The target is a DUF1307 domain-containing protein from Nosocomiicoccus.

Target sequence: MKYIKYVLVLLVTVFLSACNTNSSVFENKVDDNYTMTITVNHSDETLRSVEFEIVSLVPKEQASNFVESTDLNFTKKDYEQLEEFYSELNQFEGVKTKTKVKDAGDNVEVKITGVENVKNGKSIIGNTEKDGTFSDIKEFLTEQGFKEK

Starting minibinder: MDYEILVEAVRDMLELLQEGFDPDEVIETISEEYAGEDVSPVLDSLREDPESFFRAFQDYIYVQFLRRRR

Folding the sequences together gives this model.
């Protein structure tokens, strides 16, 4: 089947060309306990989506205020309660988020991810107005202390 | 535990801290504002260690900072 081999190569080539989408990753490690990563998916200057990830280390002593357990040996239910609390705290319109909390020794690790689909260049996460571009987001993030990776 | 009321209290506490009120002033103000509600978990969190309290909720501050810049 020599035609199938050539058709598959052509389809992959056309697919890659038609999808001309780049991911630019910006990171801000505020300190050892807090890192924010923003990923901008774009085609040249046209914005497609903006993703974020926050990784935060919270002392278990602080986290214990928000769970049923009174000691620092957190159960699976305690982690589910923490996920519920942090999910409620970080709700905002227009962005789909996920929250995961896990054991990190003396801390819990709170990981929050979010995805925003960009319409007409306007991004809440990237702080752009209508007709906003990748250059606009890059300038904003650089001004905020993010470093492109 | 009623996380909606606790989240509301945390947001108010963080706003007061950003305005320059010290932790004791924030605790007193929030205790009065939320009288009749059990917000002791968030008050205890701030009372135990104000620096750790701020770091525990830094994600909310950061996201709201990005959101408010129009």
């Amino acid at each position: 089947m020599k035609y199938i081999k050539y058709v598959l190569v052509l389809l992959v080539t056309v697919f890659l060309s038609a999808c001309n989408t780049n991911s630019s990753v910006f990171e801000n490690k505020v300190d050892d306990n807090y890192t924010m990563t923003i990923t901008v998916n774009h085609s040249d200057e046209t914005l497609r989506s903006v993703e974020f990830e926050i990784v935060s280390l919270v002392p278990k002593e602080q986290a214990s205020n928000f769970v049923e357990s009174t000691d620092l040996n957190f159960t699976k239910k305690d982690y589910e309660q923490l996920e519920e609390f942090y999910s409620e705290l970080n709700q905002f319109e227009g962005v789909k988020t996920k929250t995961k909390v896990k054991d990190a020794g003396d801390n819990v690790e709170v990981k929050i991810t979010g995805v925003e689909n960009v319409k007409n260049g306007k991004s809440i996460i990237g702080n752009t107005e209508k007709d906003g571009t990748f250059s606009d987001i890059k300038e904003f993030l650089t001004e905020q202390g993010f470093k492109e990776k | 535990m009623d996380y909606e009321i606790l989240v509301e209290a945390v947001r108010d506490m963080l706003e007061l801290l950003q305005e320059g009120f010290d932790p004791d002033e924030v605790i007193e103000t929030i205790s009065e504002e939320y009288a009749g509600e059990d917000v002791s978990p968030v008050l205890d969190s701030l009372r135990e260690d104000p620096e750790s309290f701020f770091r525990a909720f830094q994600d909310y501050i950061y996201v709201q900072f990005l959101r408010r810049r129009r």

All structures and outcomes here are computed predictions, not laboratory measurements.

The binder's Q58 rests against target Y34, so what happens when Q58R puts a positive charge there?

Result: Predicted binding is about the same. Arginine keeps the Y34 contact and forms a salt bridge with target D31, perhaps too exposed to water to add much. The starting design stays.

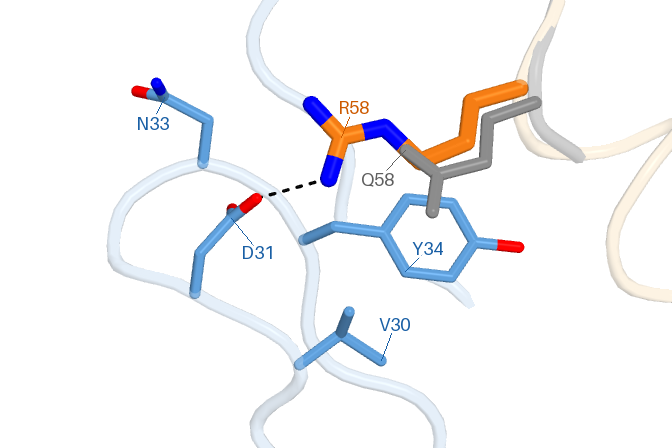
Q58R beside target D31 and Y34, with the old side chain gray, the new one orange and target residues blue. The close-ups each come from a single predicted structure, whose polar contacts are dashed; the text follows the consensus of the predictions, so the two can differ.

Binder E4 sits near the like charge of target E88. What if E4K reverses its charge, together with Q58R?

Result: Again the score shows no real change. R58 bridges to target D31, while K4 only grazes E88, suggesting that the original repulsion costs little. Neither substitution is kept.

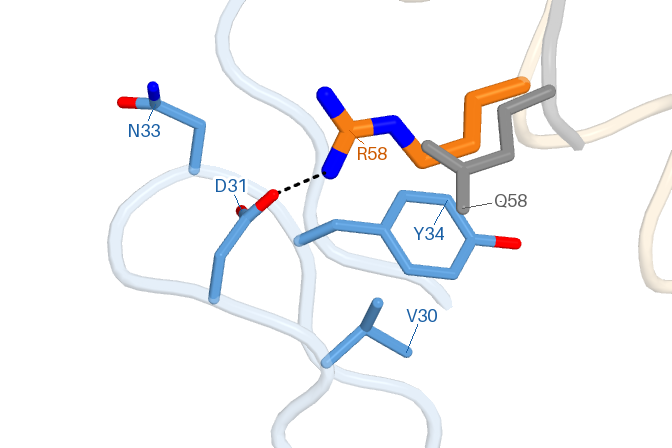
Q58R, made alongside E4K, near target D31 and Y34.

How does the combination Y3F, V7A and E48Q fare? Binder Y3 hydrogen-bonds to the backbone of target F66 and touches E84 and F85. V7 lies against target F85, E88 and L89, and E48 hydrogen-bonds to target N65.

Result: Predicted binding is far stronger, making this the best design so far. F3 loses the hydroxyl's bond but adds target Q81, A7 retains E88 and L89, and Q48 adds a bond to the backbone of target E61. Alanine may let the first helix settle better, and glutamine removes a negative charge near E61, but their shares cannot be separated.

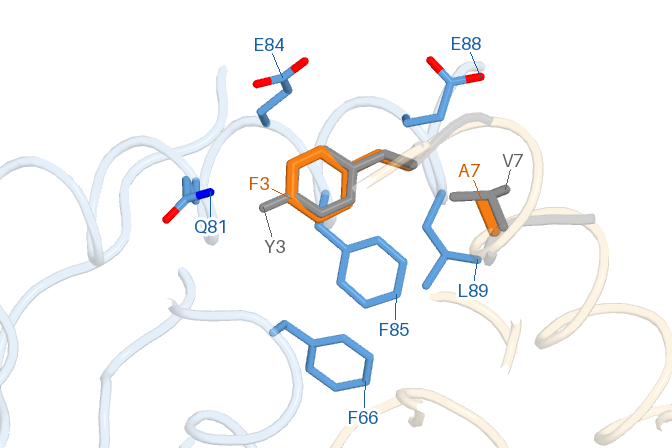
Y3F and V7A among target F66, Q81, E84, F85, E88 and L89.

Binder E4 and A7 both touch target E88, and the backbone of D49 bonds to target Q62. What follows from E4H, A7D and D49Q?

Result: The variant is far inferior by the score and is dropped. It cannot be placed reliably on the target, so its contacts are unknown. Plausibly, aspartate at position 7 suits neither acidic E88 nor nonpolar L89.

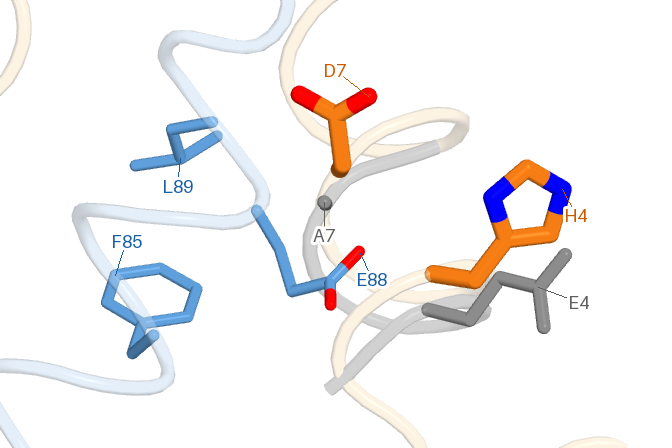
A7D and E4H, shown with target F85, E88 and L89.

What do D22S, Q48E and R70Q do? Binder D22 has no lasting target contact, Q48 bonds to target E61 and N65, and R70 meets target I124 and N127.

Result: They are predicted to diminish binding and are discarded. E48 keeps only the N65 bond, while neither S22 nor Q70 holds the target. The restored charge near E61 or the released tail could be responsible.

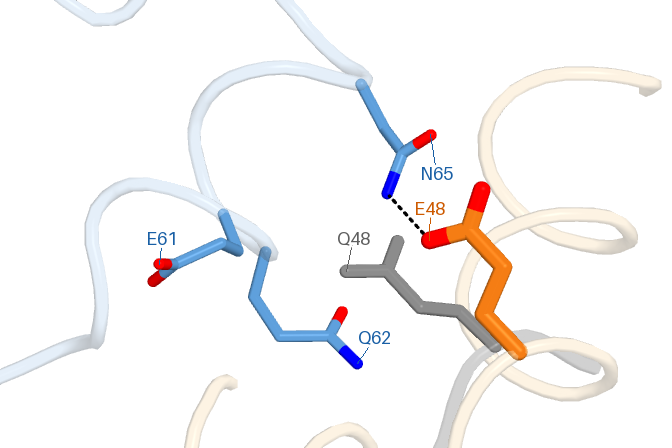
Q48E near target E61, Q62 and N65.

Binder A56, in the fourth helix, makes just a backbone hydrogen bond to target Y86. How does the longer side chain of A56M fit?

Result: This substitution is predicted to boost binding and is carried forward. Methionine keeps the bond and nestles among target V58, Q62, A63, F66 and Y86. Its flexible, nonpolar chain probably fills space that alanine leaves empty, outweighing the loss of binder Q48's bond to E61.

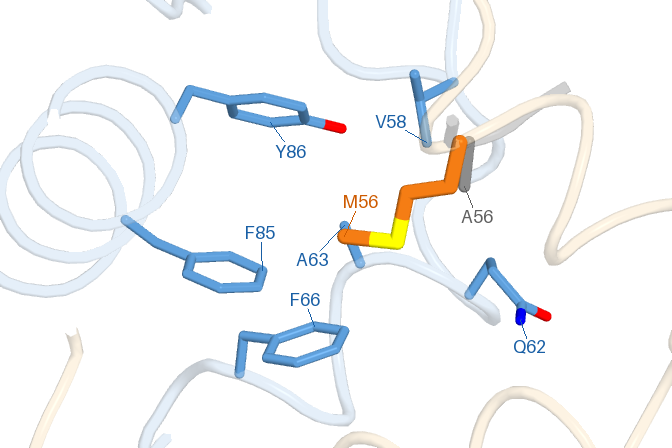
A56M among target V58, Q62, A63, F66, F85 and Y86.

What about three aromatic substitutions, E4Y, L6F and Q64Y? The existing binder residues lie by target E88, F85 and F92, respectively.

Result: Predicted binding is weaker, so the step is not kept. Y4 leans on target E88 and F6 reaches target F66, but Y64 leaves F92 and binder R55 loses its bonds to target N33 and L57. The added bulk may shift how the binder sits.

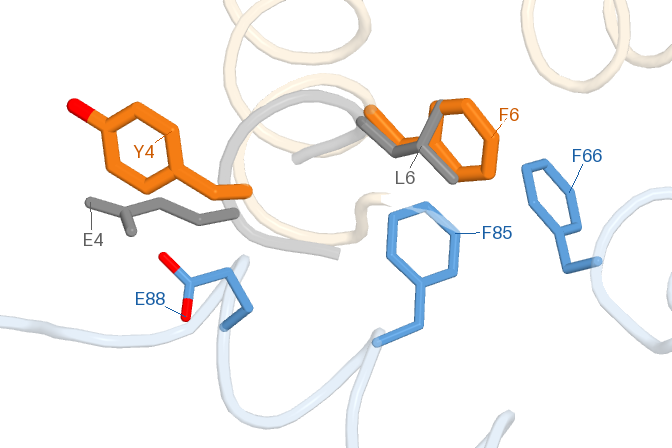
L6F and E4Y beside target F66, F85 and E88.

Binder Y62 bonds to target N28 and touches Y34, M36 and F146, while R69 in the tail rests on target F140. Where do Y62Q and R69G lead?

Result: The pair is superior by the score and joins the best design so far. Binder Q62 keeps only Y34 and M36, G69 skims the surface, and binder V63 gains target F52. Less bulk may help the helix seat itself, though the mostly reduced contacts offer no clear explanation.

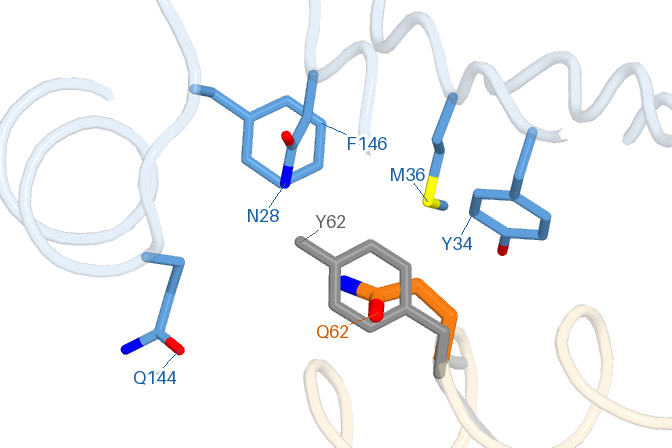
Y62Q near target N28, Y34, M36 and F146.

How do F53W, D59S and L66F play out? Binder F53 grazes target Q62, D59 meets target I54, Y86, N90 and I112, and L66 sits among target M36, F140, Q144 and F146.

Result: Predicted binding is much weaker, and all three are dropped. W53 finds no stable partner, S59 loses Y86 and I112, and the new phenylalanine keeps leucine's neighbours. Binder V63 also loses target F52. The larger rings may disturb the fit, but no single cause is isolated.

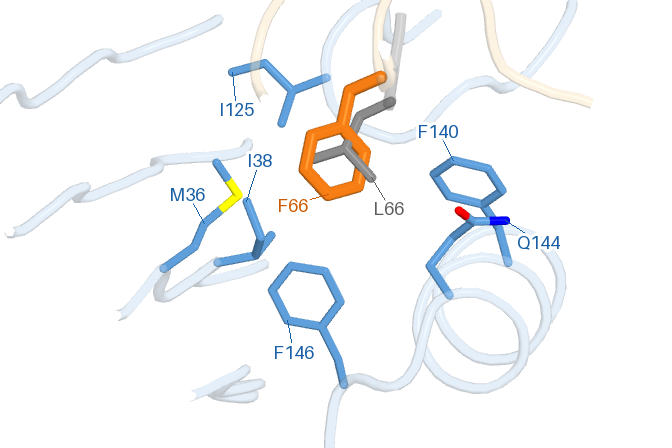
L66F among target M36, F140, Q144 and F146.

Binder V42, in the third helix, touches target F66. Does trimming it with V42A matter?

Result: The two designs are about level by the score, so valine stays. Alanine still reaches F66, suggesting that valine's extra methyl groups contribute little.

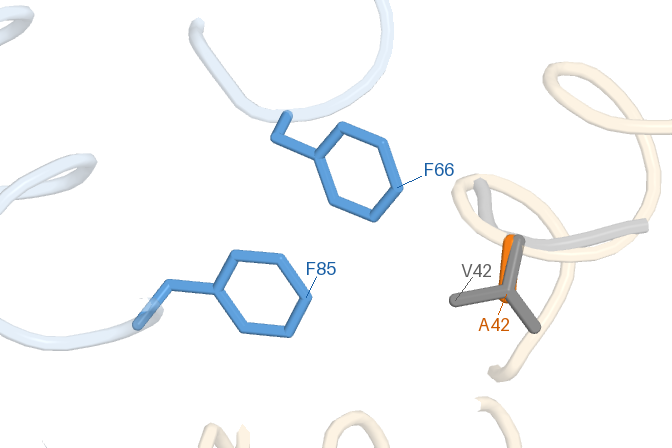
V42A beside target F66 and F85.

What does R11M change, given that binder R11 lies against target L89 and hydrogen-bonds to the backbones of E88 and L89?

Result: It is predicted to diminish binding, and arginine is retained. Methionine still touches L89, but its side chain cannot donate hydrogen bonds. With nothing else substituted, those missing bonds are the likely cause.

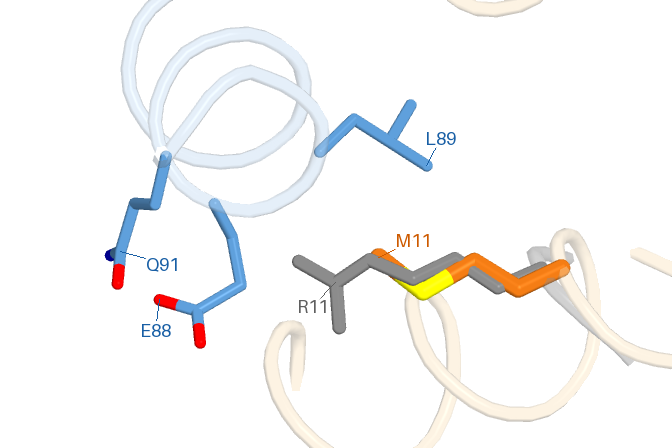
R11M near target E88, L89 and Q91.

Binder F3 contacts target Q81, E84 and F85, and A7 contacts E88 and L89. What if F3Y and A7N make both more polar?

Result: The design is far inferior by the score and is set aside. Y3 keeps the same neighbours, and N7 bonds to target E88 and the F85 backbone. However, binder L6 and V10 lose target F85 and L89, so the new bonds seem a poor trade for nonpolar packing.

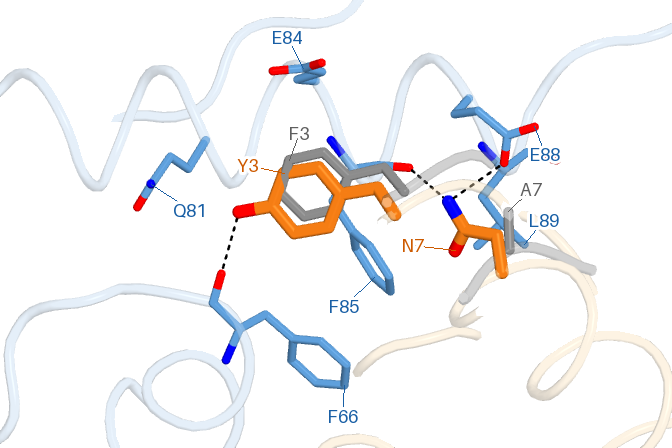
F3Y and A7N with target Q81, E84, F85, E88 and L89.

What comes of S45D, Q58F and Q62N? Binder S45 bonds to target Q62 and touches F66, Q58 rests on target Y34, and the binder's own Q62 meets target Y34 and M36.

Result: Predicted binding is far weaker, and none is kept. D45 loses F66, F58 hardly reaches Y34, and the shorter N62 leaves Y34 and M36. Binder M56 also loses its bond to target Y86, suggesting a widely loosened interface.

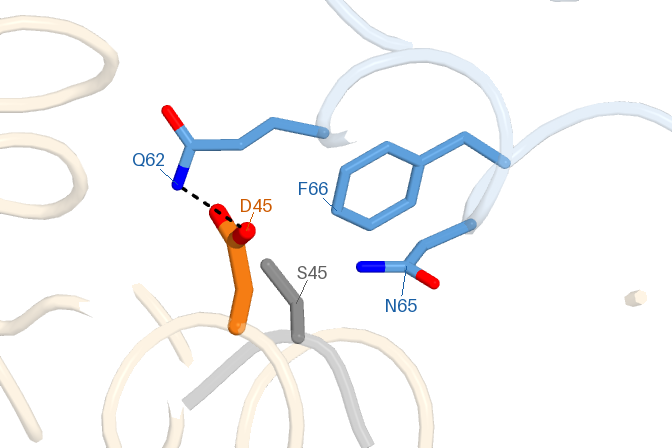
S45D beside target Q62, N65 and F66.

Binder M1 touches target F66, Q58 touches Y34, and D59 bonds to target N90 amid I54, Y86 and I112. How do M1R, Q58R and D59G compare?

Result: Together they are predicted to boost binding, and all are adopted. R1 adds a bond to the backbone of target V67, R58 bridges to D31, and G59 makes only glancing contact. Binder R55 and Q62 gain bonds to target N107 and Y34. Removing a charge from largely nonpolar surroundings may help. Q58R alone made little difference earlier, which points tentatively to its companions.

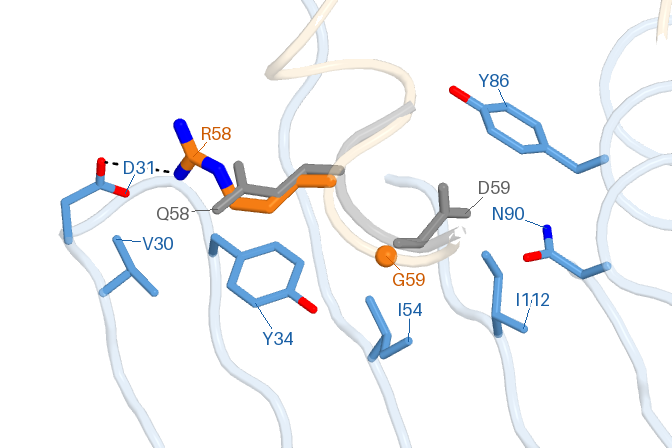
D59G and Q58R with target D31, Y34, I54, Y86, N90 and I112.

What if Y60I and V63F move aromatic bulk one turn along the helix? Binder Y60 covers target L89 and F92, and V63 meets target F52 and F92.

Result: This step is inferior by the score and is not adopted. I60 loses F92, while F63 trades F52 for target I124 and I125. The tail gains backbone bonds, apparently too little to offset the altered packing.

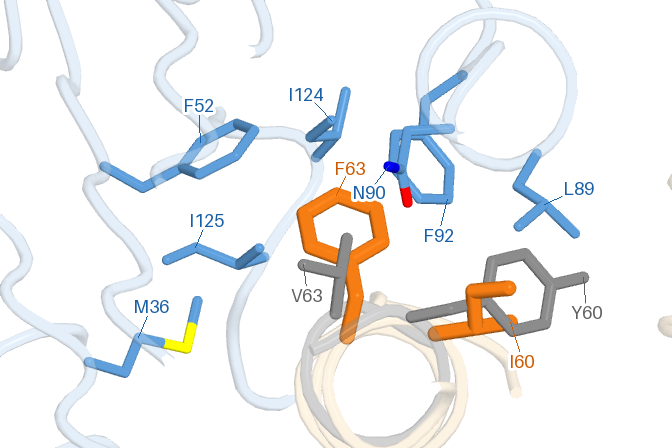
V63F and Y60I near target F52, L89, F92, I124 and I125.

Binder S45 bonds to target Q62, S52 touches the same residue, and G59 skims target Y34 and I54. What is the effect of enlarging them with S45L, S52Q and G59Y?

Result: They are predicted to diminish binding greatly, so the small residues stay. Y59 contacts target Y34, I54, Y86, N90 and I112, and Q52 still touches target Q62. Yet L45 loses serine's hydrogen bonds, and binder P41 and Q48 lose their holds on target F66, E61 and N65. The bulk may lift the third helix away.

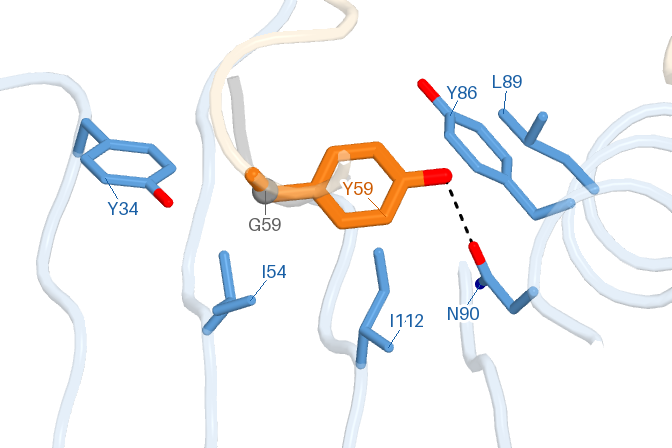
G59Y among target Y34, I54, Y86, N90 and I112.

How does the design respond to A7N and R55I? Binder A7 faces target E88 and L89, while R55 touches target N33 and P59 and bonds to N107 and the L57 backbone.

Result: Predicted binding is weaker, and both are rejected. N7 again bonds to the backbone of target F85, but I55 loses arginine's bonds and binder R1 lets go of the target. Either crowding at position 7 or lost polar reach at 55 could account for it.

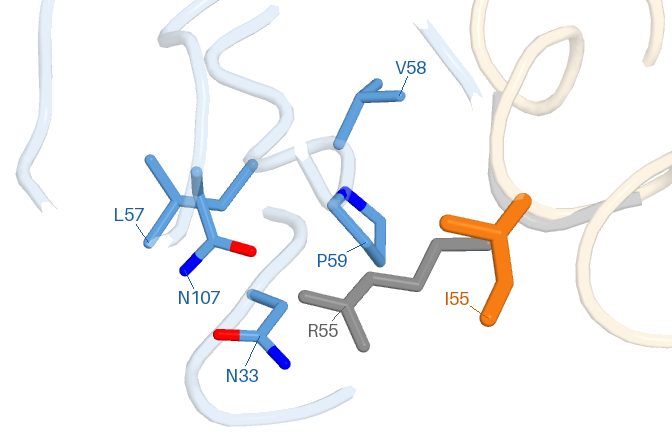
R55I near target N33, L57, P59 and N107.

Binder Q62 bonds to target Y34 and touches M36, and R67 rests on target I124. What happens when Q62R and R67Q exchange their side chains?

Result: The exchange is far inferior by the score and is not kept. R62 trades the Y34 bond for one to the backbone of target Q144, and Q67 adds target F92. Binder Q48 and R55 lose bonds to target E61 and N107, hinting at a shifted fit, though the contacts do not fully explain so large a drop.

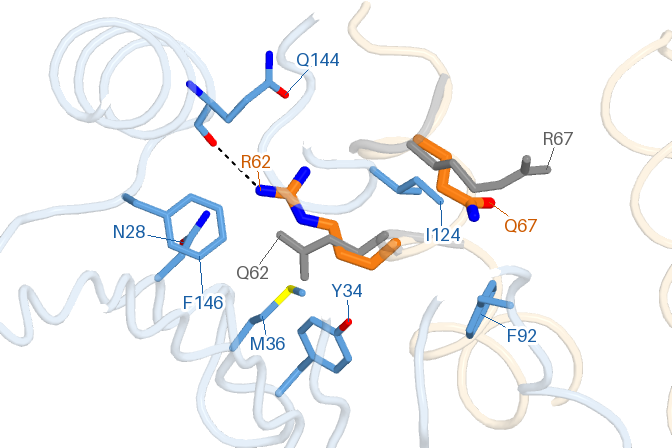
Q62R and R67Q with target Y34, M36, F92, I124 and Q144.

The best design overall carries M1R, Y3F, V7A, E48Q, A56M, Q58R, D59G, Y62Q and R69G. Its interface is modelled with confidence, and its predicted binding is far stronger than the starting design's.

Final sequence: RDFEILAEAVRDMLELLQEGFDPDEVIETISEEYAGEDVSPVLDSLRQDPESFFRMFRGYIQVQFLRRGR

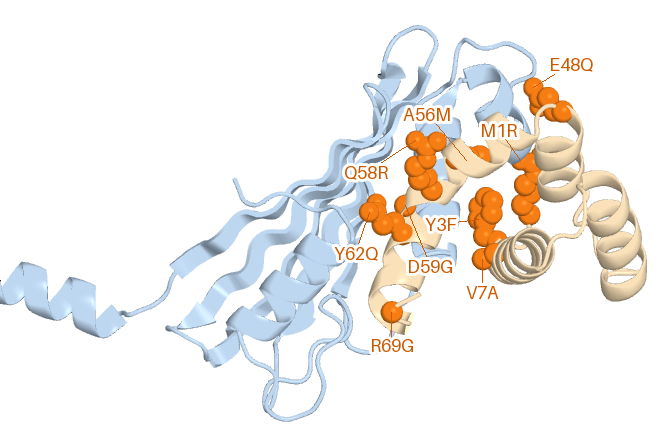
The final complex, with the target pale blue, the binder pale orange and substituted side chains as orange spheres.

The predictions favor a nonpolar binder face over target F66, F85, Y86, L89 and F92. The clearest evidence is for a long, flexible methionine at binder position 56. Binder F3, A7, F57, Y60 and V63 extend that face, and L66 meets target M36 and F140. Around it, the predictions favor hydrogen-bond donors on the binder: R11 most directly, with Q48, R55 and Q62 supported only by combined substitutions.

With the same caution, they favor small residues at binder positions 7, 45 and 59. They disfavor polar side chains at 7, acidic ones at 45 and 48, and extra aromatic bulk that gains contacts in one place while losing them elsewhere.